# Designing a minibinder against a DRTGG domain-containing protein

The target was a DRTGG domain-containing protein from the Terrabacteria group.

Target sequence: MKLKEIVEVLNAKIFTPDTYDGEKEVKYACGSDMMSDALMLLRTAPDRFFEHGVLLTGLVTKQSIRTAEMLDFEVVILVRGKTPNDNVYDAAQESGIIVIGTDDSMFTASGKLYANGVLGKAE

Starting binder sequence: GKRERIKEALREILRLLKEAEKEDGSDDLEELFFFARFLLDLIESKDPSKKRVKKVLKYLKDYAPDFDGAFEELYEAFFADDDDDDDDQ

Co-folded model of the target and the binder:
Amino acid sequence: MKLKEIVEVLNAKIFTPDTYDGEKEVKYACGSDMMSDALMLLRTAPDRFFEHGVLLTGLVTKQSIRTAEMLDFEVVILVRGKTPNDNVYDAAQESGIIVIGTDDSMFTASGKLYANGVLGKAE
Amino acid sequence: GKRERIKEALREILRLLKEAEKEDGSDDLEELFFFARFLLDLIESKDPSKKRVKKVLKYLKDYAPDFDGAFEELYEAFFADDDDDDDDQ
């Protein structure tokens, strides 16, 4: 699924237009509001999971962006109508991470992506 | 052994970050503690990704330069199998 299609399906707002790439291919997604759980779950996942993956979160903190960076996610999706503050925006710009946002809940956003063939962590 | 040396070095880093947090409870120090804890959990896993370990170490070293000697010790302890004679000291 291309990122531009994700933006359309989620009715998403693009917060990082300078790094946005609508042609980016997305195959995997992980949702977490607790970055320690995300790190723990994903610490051994293969590199392609992150390269083609997105992190969904309602946690608007610099830590969320740093977690995405440490895991090599290139896209963060803010759920529940959350918008980046200055710290989140600055961290995303420094790391080249794309940030978009949706009014959908974590479950609804994840469900829309899953219905379009985006997968969770492969086993 | 090597794992014990790595764990001891990382626990020392965590103690130093905790002491610094007492003096200044900034968000930056809380983030450093969070990722230092993640590094310990990663190294304690059965087959840690060397790429992830190196990336987290680089982040910690870049953002906490006053711990530079401790991070260098940790790097040597974890990656010493390439150049295992240690010890330029």
């Amino acid at each position: 699924m291309k990122l531009k299609e994700i933006v359309e399906v989620l009715n998403a707002k693009i917060f990082t237009p300078d790094t946005y790439d609508g042609e980016k291919e997305v195959k995997y997604a992980c949702g977490s509001d607790m970055m320690s759980d995300a790190l723990m779950l994903l610490r051994t996942a293969p590199d392609r999971f992150f390269e083609h993956g997105v992190l969904l979160t309602g946690l608007v903190t610099k830590q969320s962006i740093r977690t995405a960076e440490m895991l090599d996610f290139e896209v963060v999706i803010l759920v529940r109508g959350k918008t980046p503050n200055d710290n989140v925006y600055d961290a995303a710009q420094e790391s080249g991470i794309i940030v978009i946002g949706t009014d959908d809940s974590m479950f609804t956003a994840s469900g829309k992506l899953y219905a379009n063939g985006v997968l969770g962590k492969a086993e | 052994g090597k794992r014990e040396r790595i764990k001891e070095a990382l626990r020392e880093i965590l103690r130093l970050l905790k002491e610094a947090e007492k003096e200044d409870g900034s968000d930056d120090l809380e983030e450093l503690f969070f990722f230092a804890r993640f590094l310990l959990d990663l190294i304690e896993s059965k087959d840690p990704s060397k790429k992830r370990v190196k990336k987290v170490l680089k982040y910690l070293k870049d953002y906490a330069p006053d711990f530079d000697g401790a991070f260098e010790e940790l790097y040597e302890a974890f990656f010493a199998d390439d150049d295992d004679d240690d010890d330029d000291q």

Every structure and binding effect described here was computed rather than measured.

## 1. L42K+S45P+K51Q

Once L42K+S45P+K51Q was made, the predicted interaction was undermined. In the starting design, binder Leu42 had rested against target Arg43, Ser45 had grazed it, and Lys51 had paired with target Asp72. The mutant could not be placed reliably. A lysine beside Arg43 and a lost salt bridge were both plausible costs, and the original stayed as the template.

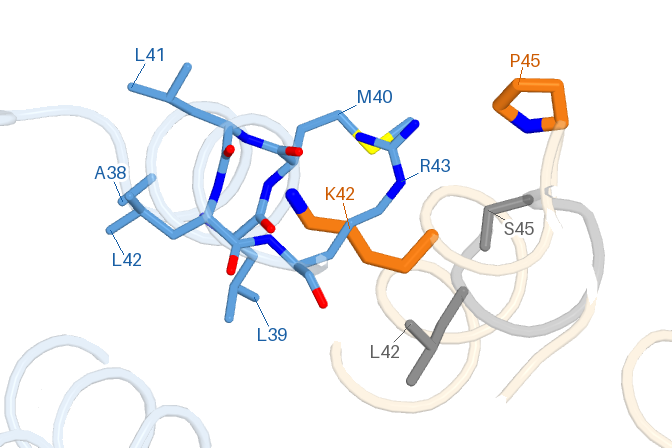
L42K and S45P near target Leu39, Met40 and Arg43, with old side chains gray, new ones orange and target residues blue. The close-ups each come from a single predicted structure, whose polar contacts are dashed; a bond that most other predictions lack is treated as absent in the text.

## 2. K55I+Y59F

The K55I+Y59F changes seemed to hurt predicted binding. On the binder's third helix, Lys55 had lain against target Met70 while bonding to Asp72 and the Glu69 backbone; Tyr59 had covered target Arg66 and Met70. No dependable pose emerged. Both changes removed polar groups, suggesting that hydrophobic contact alone was insufficient here.

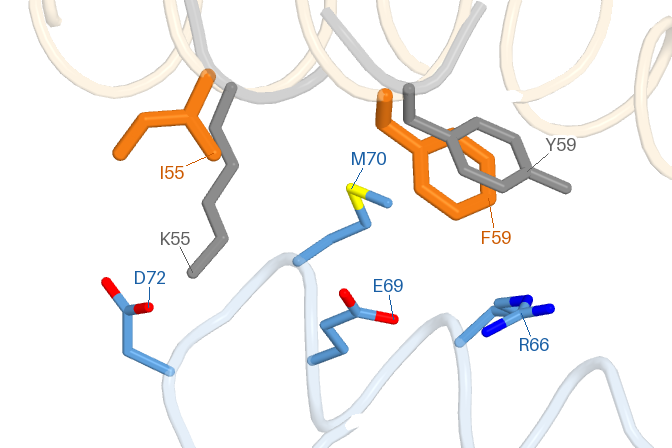
K55I and Y59F with target Arg66, Glu69, Met70 and Asp72.

## 3. F34L

Predicted affinity following F34L turned out higher. Leucine, on the binder's second helix, touched the same target residues as the phenylalanine had: Met35, Ser36, Leu39 and Gln63. The contacts therefore did not explain the gain, though a smaller aliphatic side chain may have fitted more comfortably. This mutant became the template.

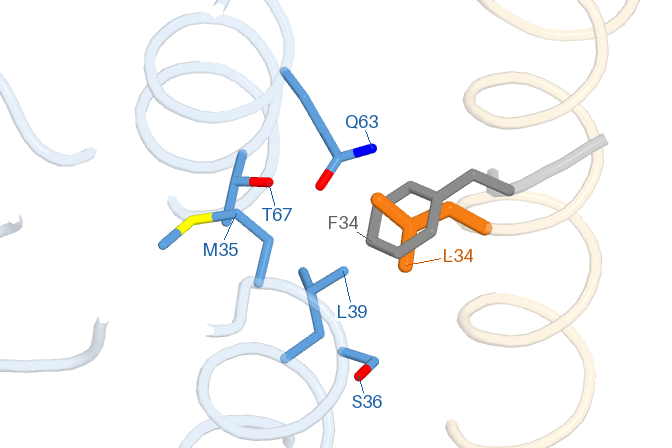
F34L among target Met35, Ser36, Leu39 and Gln63.

## 4. D28N+F35V+R52K

Introducing D28N+F35V+R52K sharply lowered predicted binding and left the pose uncertain. Binder Asp28 had paired with target Lys62, and Phe35 had sat among target Leu39, Arg66, Thr67 and Met70. Binder Arg52 had bridged target Asp47 and Asp72, leaned on Phe50 and bonded to the Met70 and Leu71 backbone. Valine probably lacked the ring's reach, and lysine the guanidinium's capacity for hydrogen bonding.

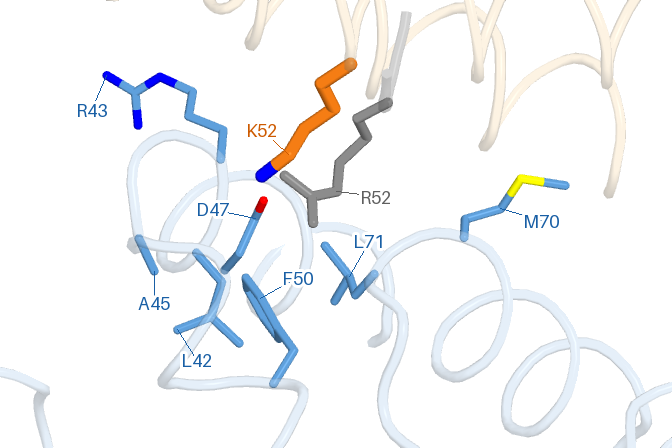
R52K with target Asp47, Phe50, Met70 and Leu71.

## 5. S45E

With S45E made, the modelled interaction was essentially preserved. The binder's loop serine had only brushed target Arg43 and Thr44; glutamate lay against both and formed a salt bridge with Arg43. Elsewhere, binder Arg52 let go of target Asp72 and the Met70 backbone, and Lys55 lost some contact with target Glu69, perhaps cancelling the benefit. The change was not kept.

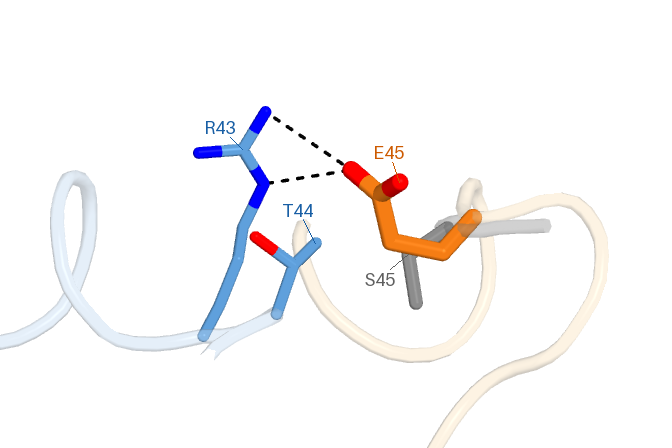
S45E beside target Arg43 and Thr44.

## 6. D28W+F35M+F38Q

The D28W+F35M+F38Q changes appeared to hurt predicted binding badly, and no reliable complex was obtained. They removed the charge of binder Asp28, the Phe35 ring, and the Phe38 ring that had covered target Leu39, Arg43 and Leu71. Flexible methionine and polar glutamine were probably poor substitutes on this largely hydrophobic surface.

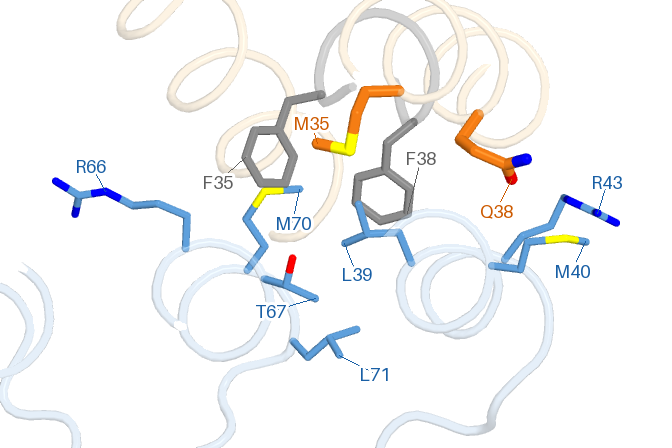
F35M and F38Q facing target Leu39, Arg43, Met70 and Leu71.

## 7. E31D+F38Y+D41A

Computed affinity after E31D+F38Y+D41A came out higher, giving a new template. Binder Asp31 retained the salt bridge to target Arg66 and added a hydrogen bond to Gln63. Tyr38 kept the old ring's contacts and also reached target Met40 and Met70. Ala41 still touched target Met40, without pressing a charge against it. Meanwhile, binder Asp28 switched from target Lys62 to Arg66, and Lys51 paired with target Asp47. No single change could be credited.

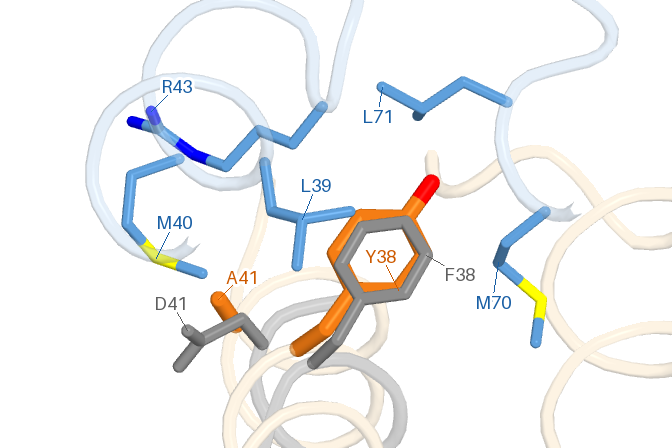
F38Y and D41A with target Leu39, Met40, Arg43, Met70 and Leu71.

## 8. V56T

Introducing V56T left predicted binding about where it was. Threonine, similar to valine in shape, lay against target Met70 just as valine had, and binder Arg52 regained its bond to that residue's backbone. The position apparently tolerated a hydroxyl, but the template kept valine.

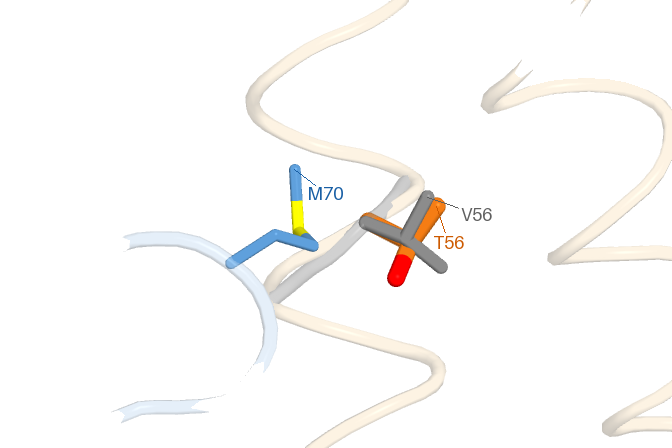
V56T against target Met70.

## 9. K51R

Once K51R was made, the predicted interaction remained much like the template's. Lysine had paired with target Asp47, whereas arginine reached Asp72 as well. The extra pairing may have added little because binder Arg52 already engaged both acids. Lysine was retained.

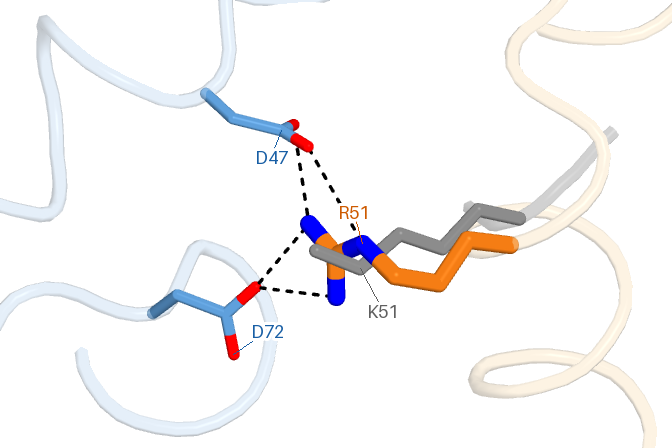
K51R with target Asp47 and Asp72.

## 10. D28P+L34N+F35E+R52V

The D28P+L34N+F35E+R52V changes seemed to do severe harm to modelled binding, with no credible pose remaining. Binder Leu34 and Phe35, both seated on target Leu39, became polar, while Asp28 and Arg52 lost the charges behind their salt bridges. Proline may also have disturbed the helix. Any of these could have contributed.

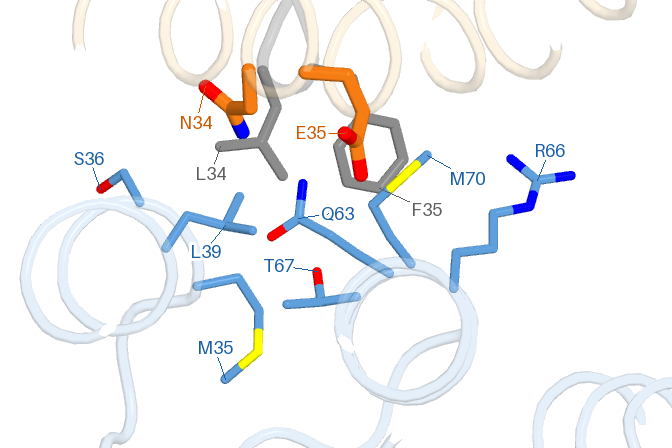
L34N and F35E facing target Met35, Leu39, Arg66 and Met70.

## 11. L32A+L42M+S45E+V56T

Predicted affinity following L32A+L42M+S45E+V56T was higher, and this mutant became the template. Binder position 32 had no persistent target contact before or after, and Met42 touched target Arg43 more lightly than leucine had. Glu45 paired with that arginine, while Thr56 stayed on target Met70. Binder Tyr59 gained a hydrogen bond to target Glu69, and Tyr63 settled against target Arg66. S45E and V56T had each been neutral on earlier templates, so the gain may have come from the other changes or from the combination.

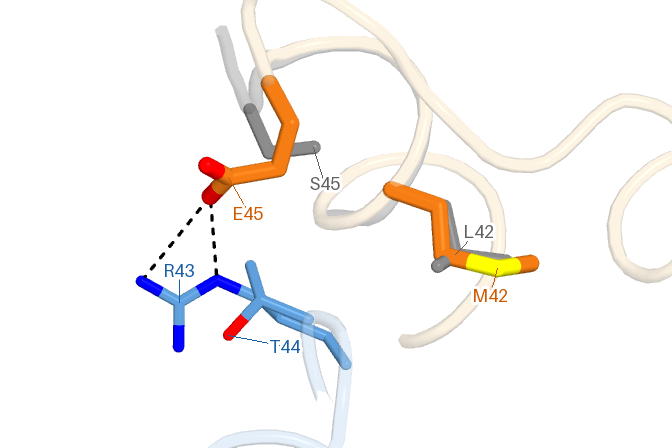
S45E and L42M near target Arg43 and Thr44.

## 12. E30N+F35L+K51E+Y59T

Introducing E30N+F35L+K51E+Y59T greatly reduced predicted binding. Binder position 30 still only skimmed target Gln63. Leu35 kept target Met70 but lost Leu39, Arg66 and Thr67, and Thr59 no longer reached target Glu69. Binder Glu51 put a negative charge beside target Asp47, where a salt bridge had been. Reduced packing and repulsion probably both played a part.

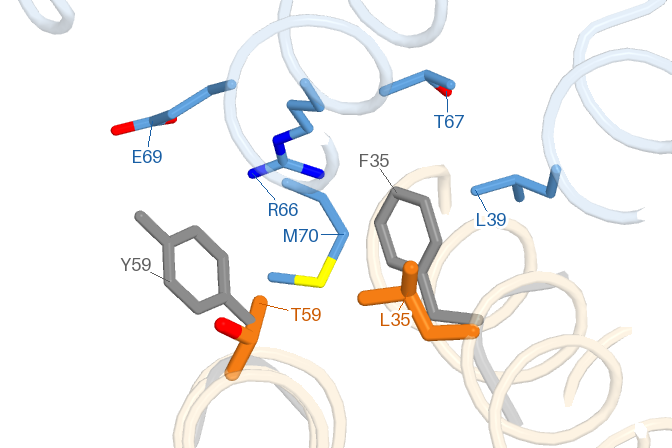
F35L and Y59T with target Leu39, Arg66, Thr67, Glu69 and Met70.

## 13. F33V+K51R+L74A

With F33V+K51R+L74A in place, the computed interaction was weakened. Binder Arg51 paired with target Asp47, Glu51 and Asp72, but Tyr38 slipped off target Met70 and Arg52 shifted its backbone bonding. Binder positions 33 and 74 had no lasting target contact in either form. Since K51R alone had been neutral earlier, shrinking these hydrophobic residues may have loosened the binder's own fold.

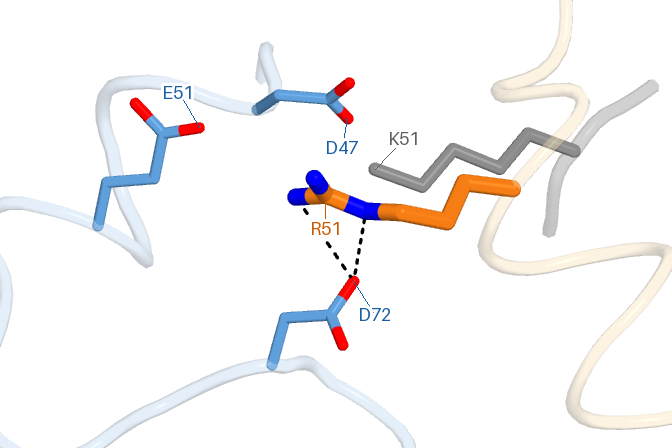
K51R with target Asp47, Glu51 and Asp72.

## 14. Y38M+E45W+K55R+Y59W

The Y38M+E45W+K55R+Y59W changes appeared very damaging to predicted binding, and the mutant found no convincing placement. They removed the binder's Tyr38 ring from target Leu39 and Leu71, the Glu45 charge from target Arg43, and the Tyr59 hydroxyl from target Glu69. Arginine preserved the charge of binder Lys55, though perhaps not its fit along the target backbone. The individual effects could not be separated.

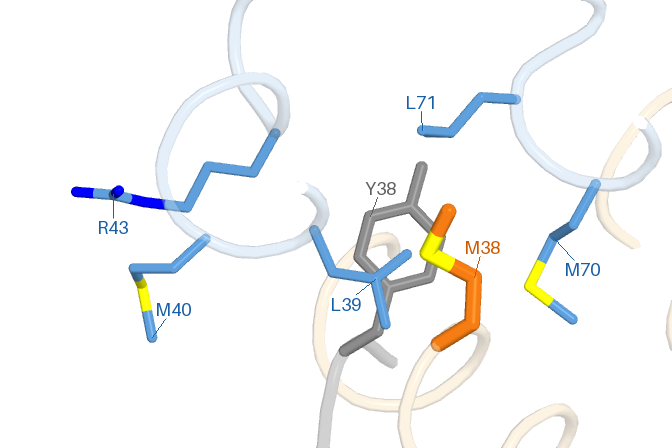
Y38M with target Leu39, Met40, Arg43, Met70 and Leu71.

## 15. L34F+F35Q+Y38R+A41L

Modelled affinity after L34F+F35Q+Y38R+A41L turned out far lower, with no trustworthy pose. L34F reversed an earlier gain, and A41L added bulk beside target Met40. The binder's rings at 35 and 38 gave way to polar side chains, probably ill suited to target Leu39 and Met70, and Arg38 may also have been repelled by target Arg43.

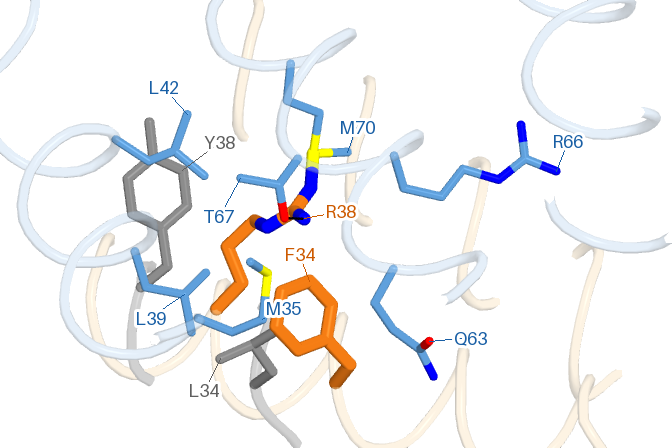
L34F and Y38R near target Met35, Leu39, Gln63 and Met70.

## 16. A36S+R37T

Introducing A36S+R37T raised predicted binding, and both changes entered the template. Binder position 36 made no regular contact with the target as either residue. Binder Arg37 had brushed target Ser36 and Met40, whereas threonine brushed only Met40. These contacts offered no clear explanation, though removing a long, charged side chain from the edge may have helped.

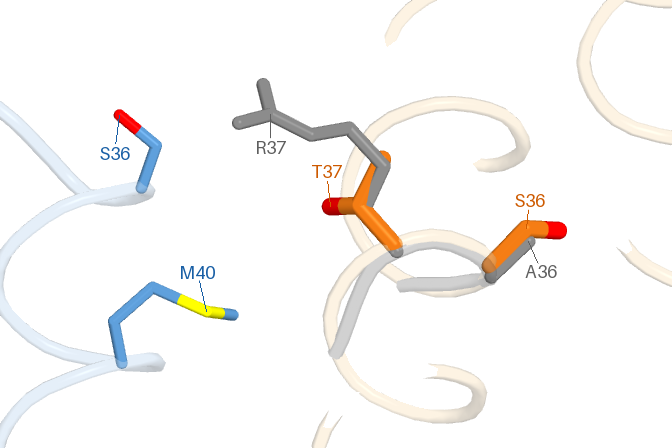
R37T and A36S near target Ser36 and Met40.

## 17. E30D+L74A

Once E30D+L74A was made, the predicted interaction was severely undermined. Binder Asp30 lost the glutamate's faint contact with target Gln63, and position 74 remained off the interface. Despite some new contacts elsewhere, binder Asp28 parted from target Arg66 and Tyr38 from target Met70. Both mutants containing L74A had now fared worse, hinting that Leu74 supported the fold, although it was never changed alone.

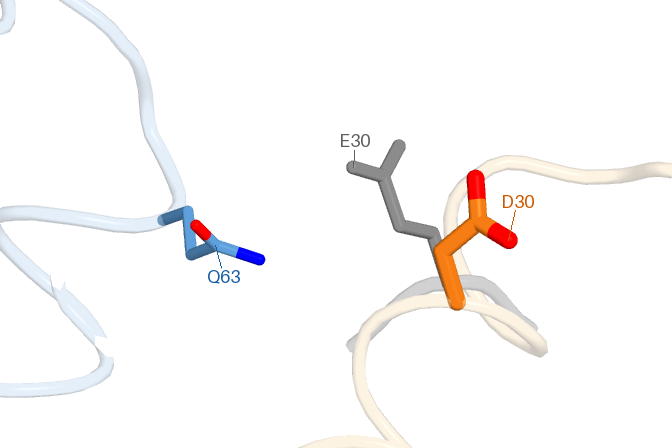
E30D near target Gln63.

## The resulting design

The best design was mutant 16, carrying E31D+L32A+F34L+A36S+R37T+F38Y+D41A+L42M+S45E+V56T. Its predicted binding was far better than the starting design's, and its interface was modelled with confidence.

Final binder sequence: GKRERIKEALREILRLLKEAEKEDGSDDLEDAFLFSTYLLAMIEEKDPSKKRVKKTLKYLKDYAPDFDGAFEELYEAFFADDDDDDDDQ

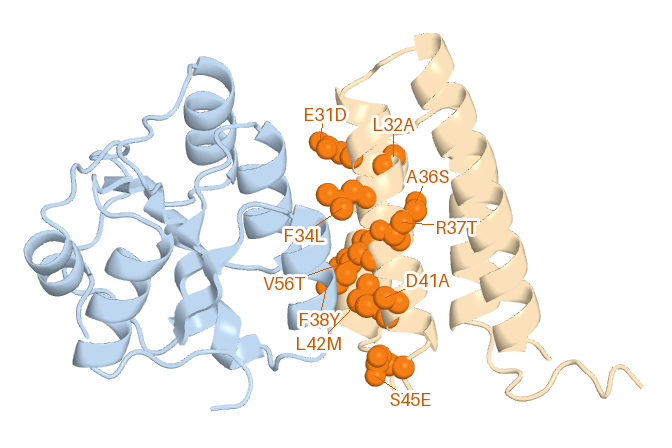
The whole final complex, with the target pale blue, the binder pale orange and side chains that differ from the start as orange spheres.

## What the target wants from a binder

The predictions favored a hydrophobic center on the binder's second helix, laid over target Leu39, Met40, Met70 and Leu71: leucine at 34, phenylalanine at 35 and an aromatic ring at 38, with alanine at 41 alongside. Only Leu34 was shown to help on its own. Every mutant that replaced Phe35 or removed the ring at 38 fared far worse, though always with other changes present.

Around that center, the favored designs matched the target's charges. Binder Asp28 and Asp31 faced target Arg66, and Glu45 faced target Arg43. Binder Lys51, Arg52 and Lys55 met target Asp47 and Asp72, with Arg52 and Lys55 also bonding to the target backbone. Binder Tyr59 covered target Met70 and bonded to Glu69, while Tyr63 rested on target Arg66. Position 51 accepted lysine or arginine, and 56 valine or threonine.

The predictions argued against polar or smaller replacements for the central rings, an acid facing target Asp47, and loss of the binder's Arg52, Lys55 or Tyr59. They also cautioned against trimming binder Phe33 or Leu74, despite their lack of steady target contact. Extra salt bridges alone brought no predicted gain.